The target is an antitoxin SocA-like Panacea domain-containing protein from unclassified Ignavibacteria.

Target sequence: MFNQNQNKFILDNDKALAALLYVLQKVKNLYNIMKVIYFADKEHLSKYGRLIYGETYKAMKSGQVPSRMYDMIKFVRGEGTVFFDNKIKEMFEVKGNDVVAKEKPNVGYLSESDKKVLDKAIDVYGKTHYINLFRKSHKDSAYNETELNQEITLDKIINSLDNKETVKKYLENLYC

Starting minibinder: SDDDLTPEQAAARVDRVVEILQADDDLIHEIEDLPPRDGEERFRAIIRDPDGNTSTFTLADESMNDVLIRLL

Here is the predicted structure of the unmutated complex.
Amino acid sequence: MFNQNQNKFILDNDKALAALLYVLQKVKNLYNIMKVIYFADKEHLSKYGRLIYGETYKAMKSGQVPSRMYDMIKFVRGEGTVFFDNKIKEMFEVKGNDVVAKEKPNVGYLSESDKKVLDKAIDVYGKTHYINLFRKSHKDSAYNETELNQEITLDKIINSLDNKETVKKYLENLYC
Amino acid sequence: SDDDLTPEQAAARVDRVVEILQADDDLIHEIEDLPPRDGEERFRAIIRDPDGNTSTFTLADESMNDVLIRLL
């Protein structure tokens, strides 16, 4: 049975930038940043019924990629095909495999629940060796049930949660 | 370092790294950092085959990080 979940969260670029800068205060390796964001978002979905800033994830060979945030990083690095306001280049830079904040996050864009899940993900995944993150990412059912180079749908992310039925019921009540 | 590899060598390196990292839990037992050699970071992966034999891989840590980022 196919059940297409059309409940897409709207991407908030200002919030995405704030979340990135928040993570960059303690994590700089690009690989770790991508996984911190994914696992923070999974936790936020599990506990609070929404993504932090409306990210779209892709299943790449290295695991889950927050594609919109990575587009922003590629733009600042001088590559990629998605364009942003050039002022974001004043906010962070890319040095080799590291992403380095040039400014502090605008925490006014981040709710207390956003900061709580980001802090936990930074503490757990920000310090985990990237090889161990790679292995953990490839055990995730949302990733494994998605074909390479395709979007990891919100429905699959929800189905990977221990409390998936609670989250599904919550979202049905919001949109009904 | 990517300047020193042919396209085929680069592809083979990528495939080998992915294969090592995707080995199931029974095959990869432990990952540990090793002292740098010639200024290059290293790590060790300990592999246990189905027959219980162990073998050890030593890979440059920075090289592995580059590969994983290229595959994002």

Nothing here has been made or tested: all structures and binding effects are predictions.

The first mutant combines D61V, E62R and I69F in the binder's second helix. Asp61 hydrogen-bonds to target His129 and Tyr130, Glu62 grazes target Asn97 and Tyr130, and Ile69 rests against target Leu30, Tyr31 and Asn97. The upshot is weaker predicted binding, so the starting sequence remains the working design. No reliable binding geometry emerges. Valine cannot make aspartate's side-chain hydrogen bonds, and phenylalanine may crowd its site, but neither effect is isolated.

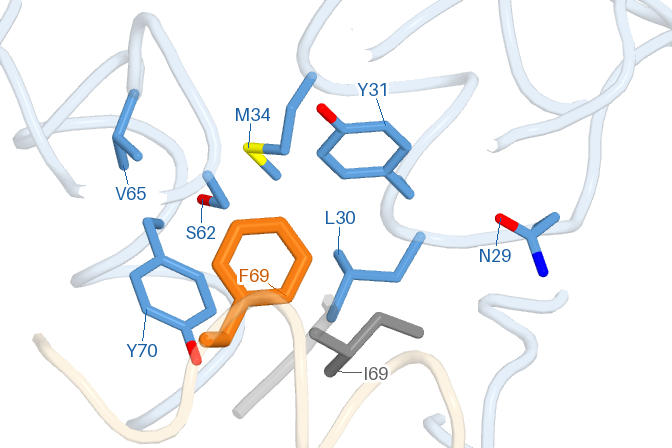
I69F among target Leu30, Tyr31 and their neighbors, with the old side chain gray, the new one orange and target residues blue. The close-ups each come from a single predicted structure, whose polar contacts are dashed; some don't hold up in repeat predictions, and the text doesn't count them.

The next mutant pairs D61E, at the contact with target His129 and Tyr130, with L68F, where leucine lies against target Tyr31, Tyr130 and Phe134. Predicted target engagement improves, and this becomes the working design. Glu61 preserves the hydrogen bonds and leans on His129, while Phe68 additionally reaches target Ile131. Either longer side chain could account for the gain.

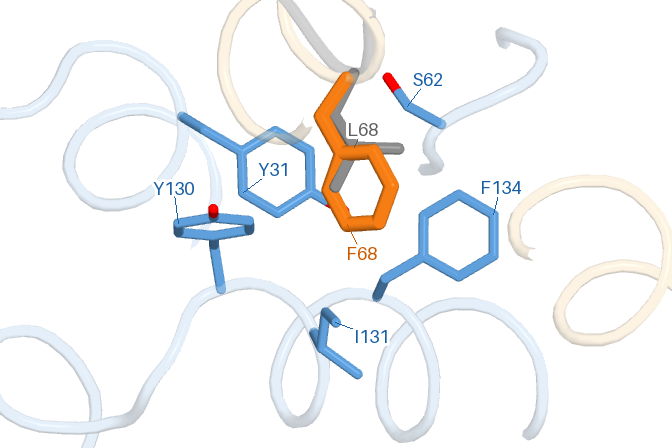
L68F beside target Tyr31, Tyr130, Ile131 and Phe134.

L21M and F43R alter the binder's first helix and second strand. Leu21 touches target Ile131, Phe134 and Arg135, and Phe43 touches target His129 and Ile131. With these substitutions, the binder is expected to grip less well, and both are dropped. Its placement becomes uncertain; a charged arginine against nonpolar Ile131 is a plausible cause, though methionine may contribute.

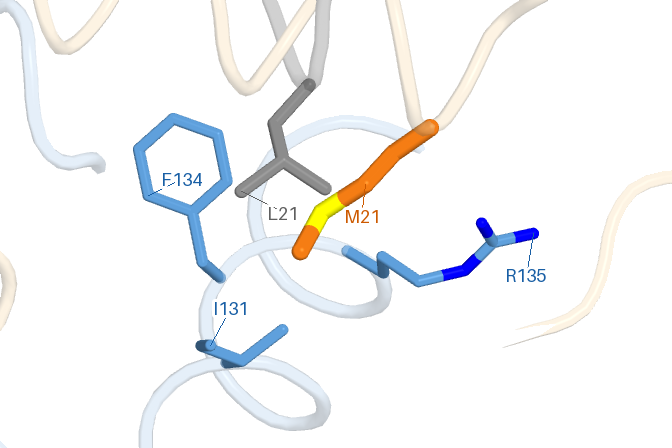
L21M near target Ile131, Phe134 and Arg135.

N65E changes a second-helix asparagine that hydrogen-bonds to target Asn29 and Asn97 and lies against Tyr130. The result is far weaker predicted binding, and Asn65 stays. The mutant has no dependable bound arrangement. An amide both donates and accepts hydrogen bonds, whereas a carboxylate only accepts, so glutamate's chemistry, charge and extra length probably fit this polar site poorly.

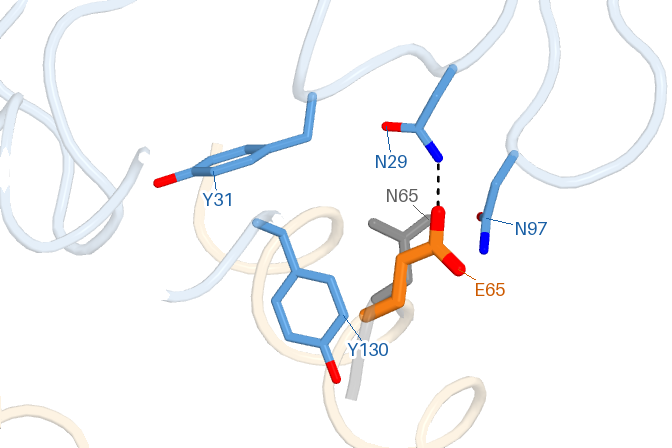
N65E amid target Asn29, Tyr31, Asn97 and Tyr130.

D26A, E62G and F68L come next. The binder's loop residue Asp26 has no lasting contact, Glu62 skims target Asn97, and Phe68 sits on the target's aromatic patch. Modelled engagement rises sharply, and all three substitutions enter the working design. Ala26 now rests on target Arg135, which forms backbone hydrogen bonds with binder residues 21, 23 and 26. Gly62 still only skims Asn97, and Leu68 gives up target Ile131. A better-seated loop may explain the gain, although the substitutions cannot be separated.

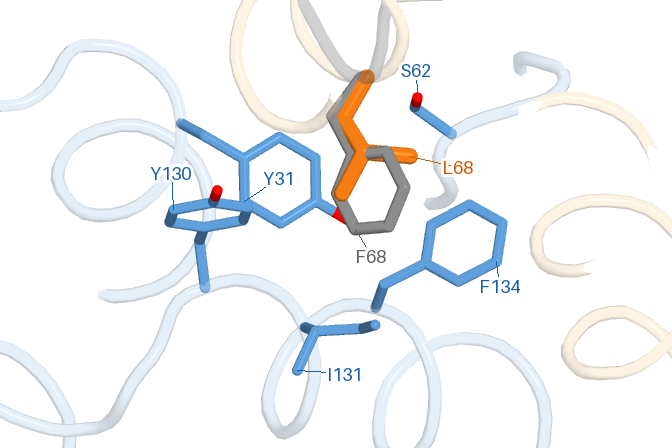
F68L against target Tyr31, Tyr130, Ile131 and Phe134.

M64N and I69L both fall in the second helix, where Met64 covers target Tyr130 and Ile131 and Ile69 meets target Leu30, Tyr31 and Asn97. This binder is predicted to hold far less well and is set aside. No trustworthy complex is obtained. A short polar asparagine seems a poor replacement for methionine on a hydrophobic surface, and leucine's different branching could also matter.

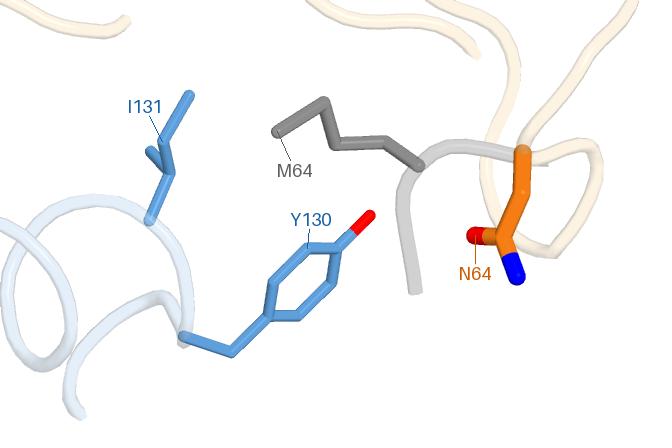
M64N overlaid on the earlier design's pose, beside target Tyr130 and Ile131.

Another mutant carries L59M, N65Q and L68F. Leu59, in the third strand, brushes target Ile131, while Asn65 and Leu68 occupy their polar and aromatic sites. Computed binding comes out far weaker, leaving the working design unchanged. Met59 makes no persistent contact, and Phe68 again reaches Ile131. Gln65 still bonds to target Asn29 and Asn97 but loses the backbone hydrogen bond with Tyr130, and binder residues 21, 23 and 24 lose theirs with target Arg135. Since Phe68 appeared in an earlier improvement, it is hard to blame alone; the longer amide at 65 may shift the fit.

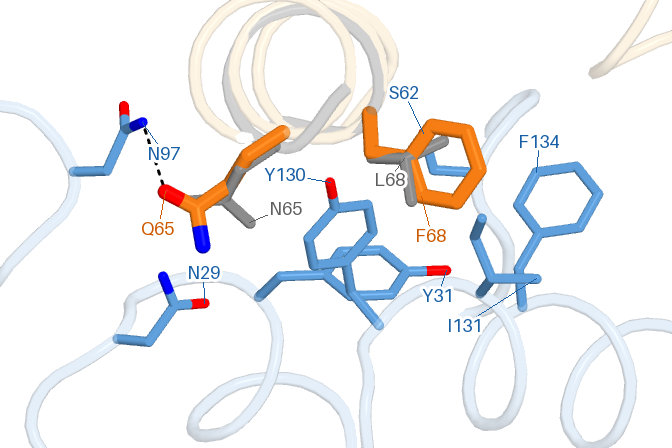
L68F and N65Q with target Asn29, Tyr31, Asn97, Tyr130 and Phe134.

L68H puts histidine in place of the leucine that contacts target Tyr31, Tyr130 and Phe134. Predicted engagement falls steeply, and Leu68 is retained. The binding mode is left unresolved. Because both leucine and phenylalanine can be accommodated, the difficulty is probably the imidazole's polarity among the target's aromatic rings.

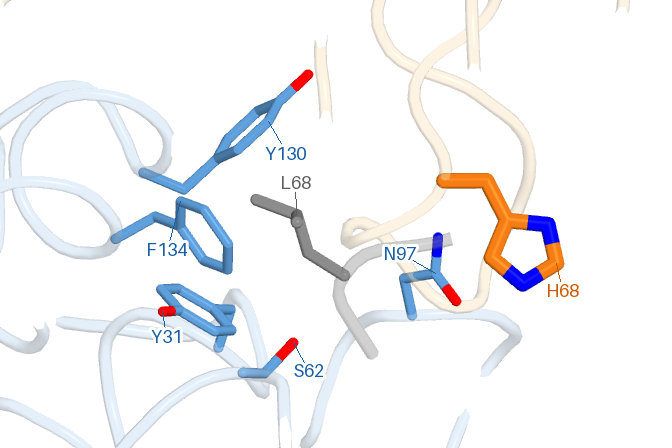
L68H superimposed on the earlier design's pose, near target Tyr31, Tyr130 and Phe134.

D24W and F43L replace a loop aspartate that hydrogen-bonds with target Arg135 and Asn144, and the phenylalanine over target His129 and Ile131. With this pair, the modelled grip is much weaker, and neither is kept. Trp24 finds no stable partner, Leu43 keeps only Ile131, and binder Gln22 leaves target Phe134 and His138. New salt bridges, from binder Asp15 to target Lys61 and binder Asp25 to target Arg135, apparently do not compensate.

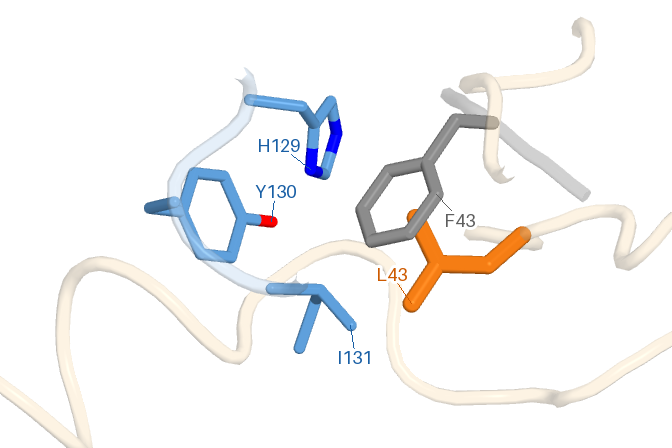
F43L beside target His129, Tyr130 and Ile131.

A23E changes a loop alanine whose contact is a backbone hydrogen bond with target Arg135. Predicted binding turns out about the same, so Ala23 stays. Glu23 preserves that bond and adds no salt bridge, suggesting that the side chain contributes little here.

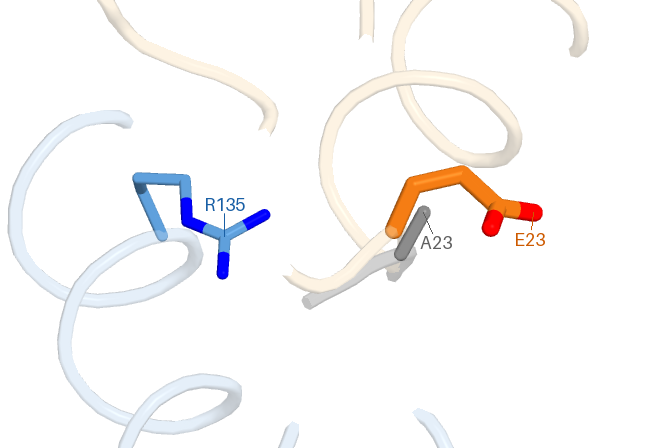
A23E next to target Arg135.

A26D and L72M affect the loop alanine on target Arg135 and the binder's terminal leucine, which nestles among target Leu30, Tyr31, Met34, Ser62, Val65 and Tyr70. Computed engagement is greatly reduced, and the mutant is discarded. It cannot be positioned with confidence. Restoring Asp26 may unseat the loop, or flexible methionine may fill the hydrophobic pocket less snugly than leucine.

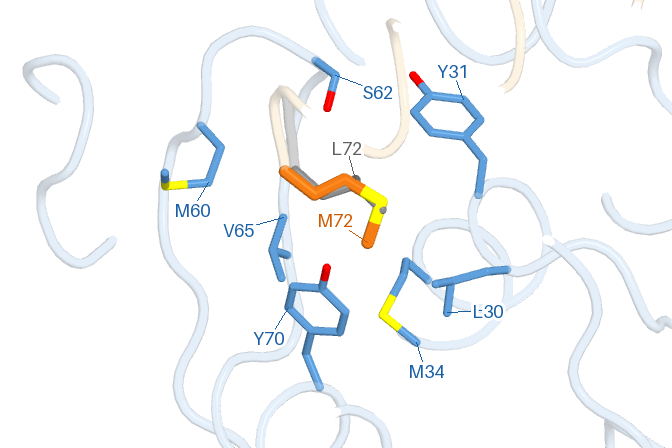
L72M among target Leu30, Tyr31, Met34, Val65 and Tyr70.

L21F, A23V and L71E are tried together. Leu21 contacts target Ile131 and Phe134, Ala23 bonds with target Arg135, and Leu71, in the second helix, lies along target Lys61 and Ser62, hydrogen-bonded backbone to backbone. This binder is expected to hold much more weakly, and the working design stands. With no credible geometry to inspect, added bulk at 21 or 23 and lost nonpolar contact at 71 all remain possible causes.

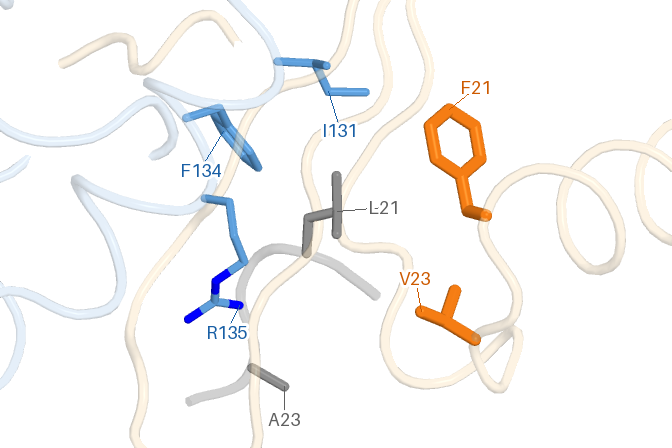
L21F and A23V laid over the earlier design's pose, near target Ile131, Phe134 and Arg135.

H29L replaces a histidine in the binder's first strand that has no regular contact with the target. The outcome is stronger predicted binding, and Leu29 joins the working design. It makes no regular contact either, but the interface rearranges: binder Leu21 leaves target Ile131, Phe134 and Arg135, and binder residues 21, 23 and 26 form backbone hydrogen bonds with target Lys61. The effect seems indirect, and the contacts do not reveal how leucine causes it.

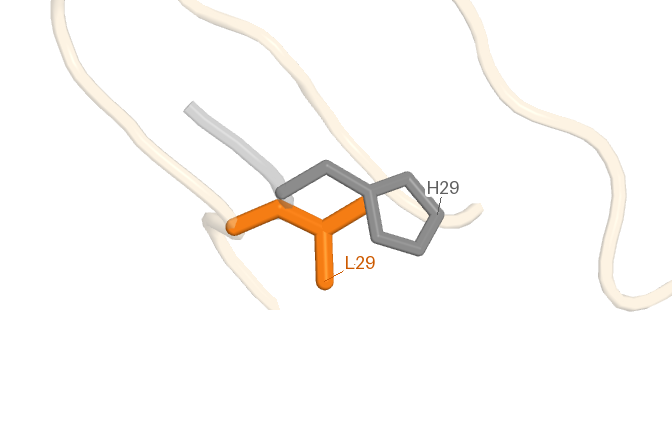
H29L, with the old binder laid onto the new pose and no target residue near enough to draw.

E32Y and I69V change a first-strand glutamate that grazes target Arg135 and the isoleucine against target Leu30, Tyr31 and Asn97. Modelled engagement declines, so neither is adopted. Tyr32 has no consistent partner, and the shorter Val69 retains only Asn97. Either substitution might be responsible.

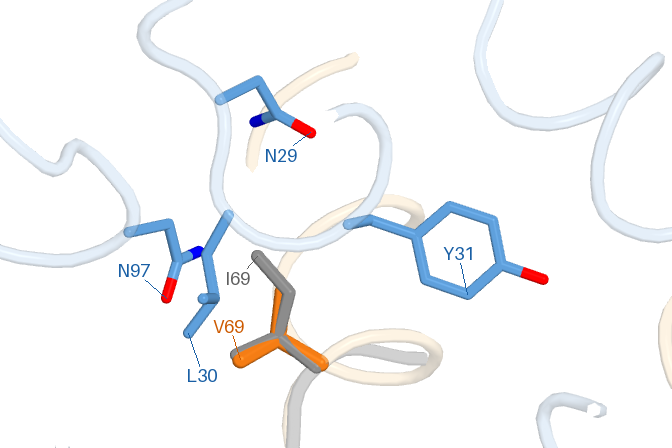
I69V near target Asn29, Leu30, Tyr31 and Asn97.

I69V is then paired with Q22E, at a first-helix glutamine that now just brushes target Lys61. With these, the predicted grip is about the same, and the working design is unchanged. Glu22 remains peripheral, while Val69 again loses target Leu30 and Tyr31. That loss therefore seems tolerable, pointing to E32Y in the previous mutant, unless Q22E offsets a cost here.

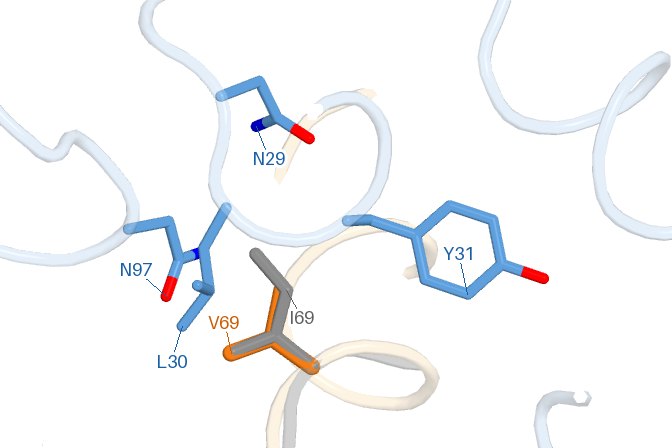
I69V with target Asn29, Leu30, Tyr31 and Asn97.

The best design overall carries D26A, H29L, D61E and E62G. It has a confidently modelled interface and is predicted to bind far better than the start.

Final sequence: SDDDLTPEQAAARVDRVVEILQADDALILEIEDLPPRDGEERFRAIIRDPDGNTSTFTLAEGSMNDVLIRLL

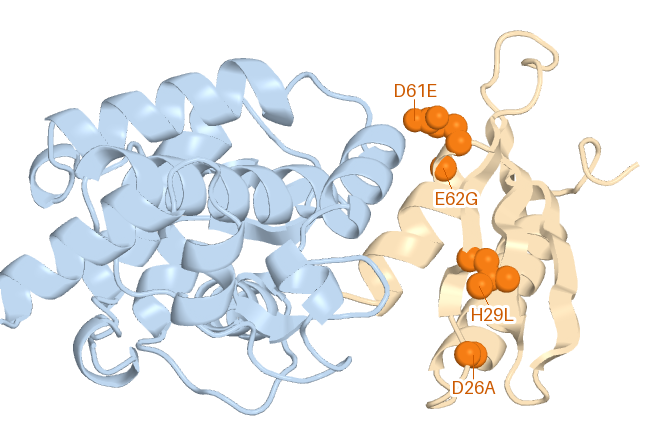
The final complex, with the target pale blue, the binder pale orange and side chains differing from the start as orange spheres.

The predictions favor a binder whose second helix and terminus carry the interface. Position 68 needs a hydrophobic side chain, leucine in the best design, against target Tyr31, Tyr130 and Phe134, and position 65 suits asparagine, bonded to target Asn29 and Asn97. Single substitutions argue against histidine at 68 and glutamate at 65.

On less direct evidence, the predictions favor an acid at 61 for target His129, methionine at 64 on target Tyr130, isoleucine or perhaps valine at 69, and leucine at 71 and 72, the latter filling the pocket around target Leu30, Met34 and Val65. Phe43 is best left covering target His129 and Ile131, and polar replacements at 43, 64 and 71 appear only in mutants with weaker predicted binding. The loop region around 21 to 26 can pair with target Arg135 or Lys61 through backbone hydrogen bonds, and an added charge at 23 brings no predicted benefit. Leucine at 29 is favored even without a direct contact.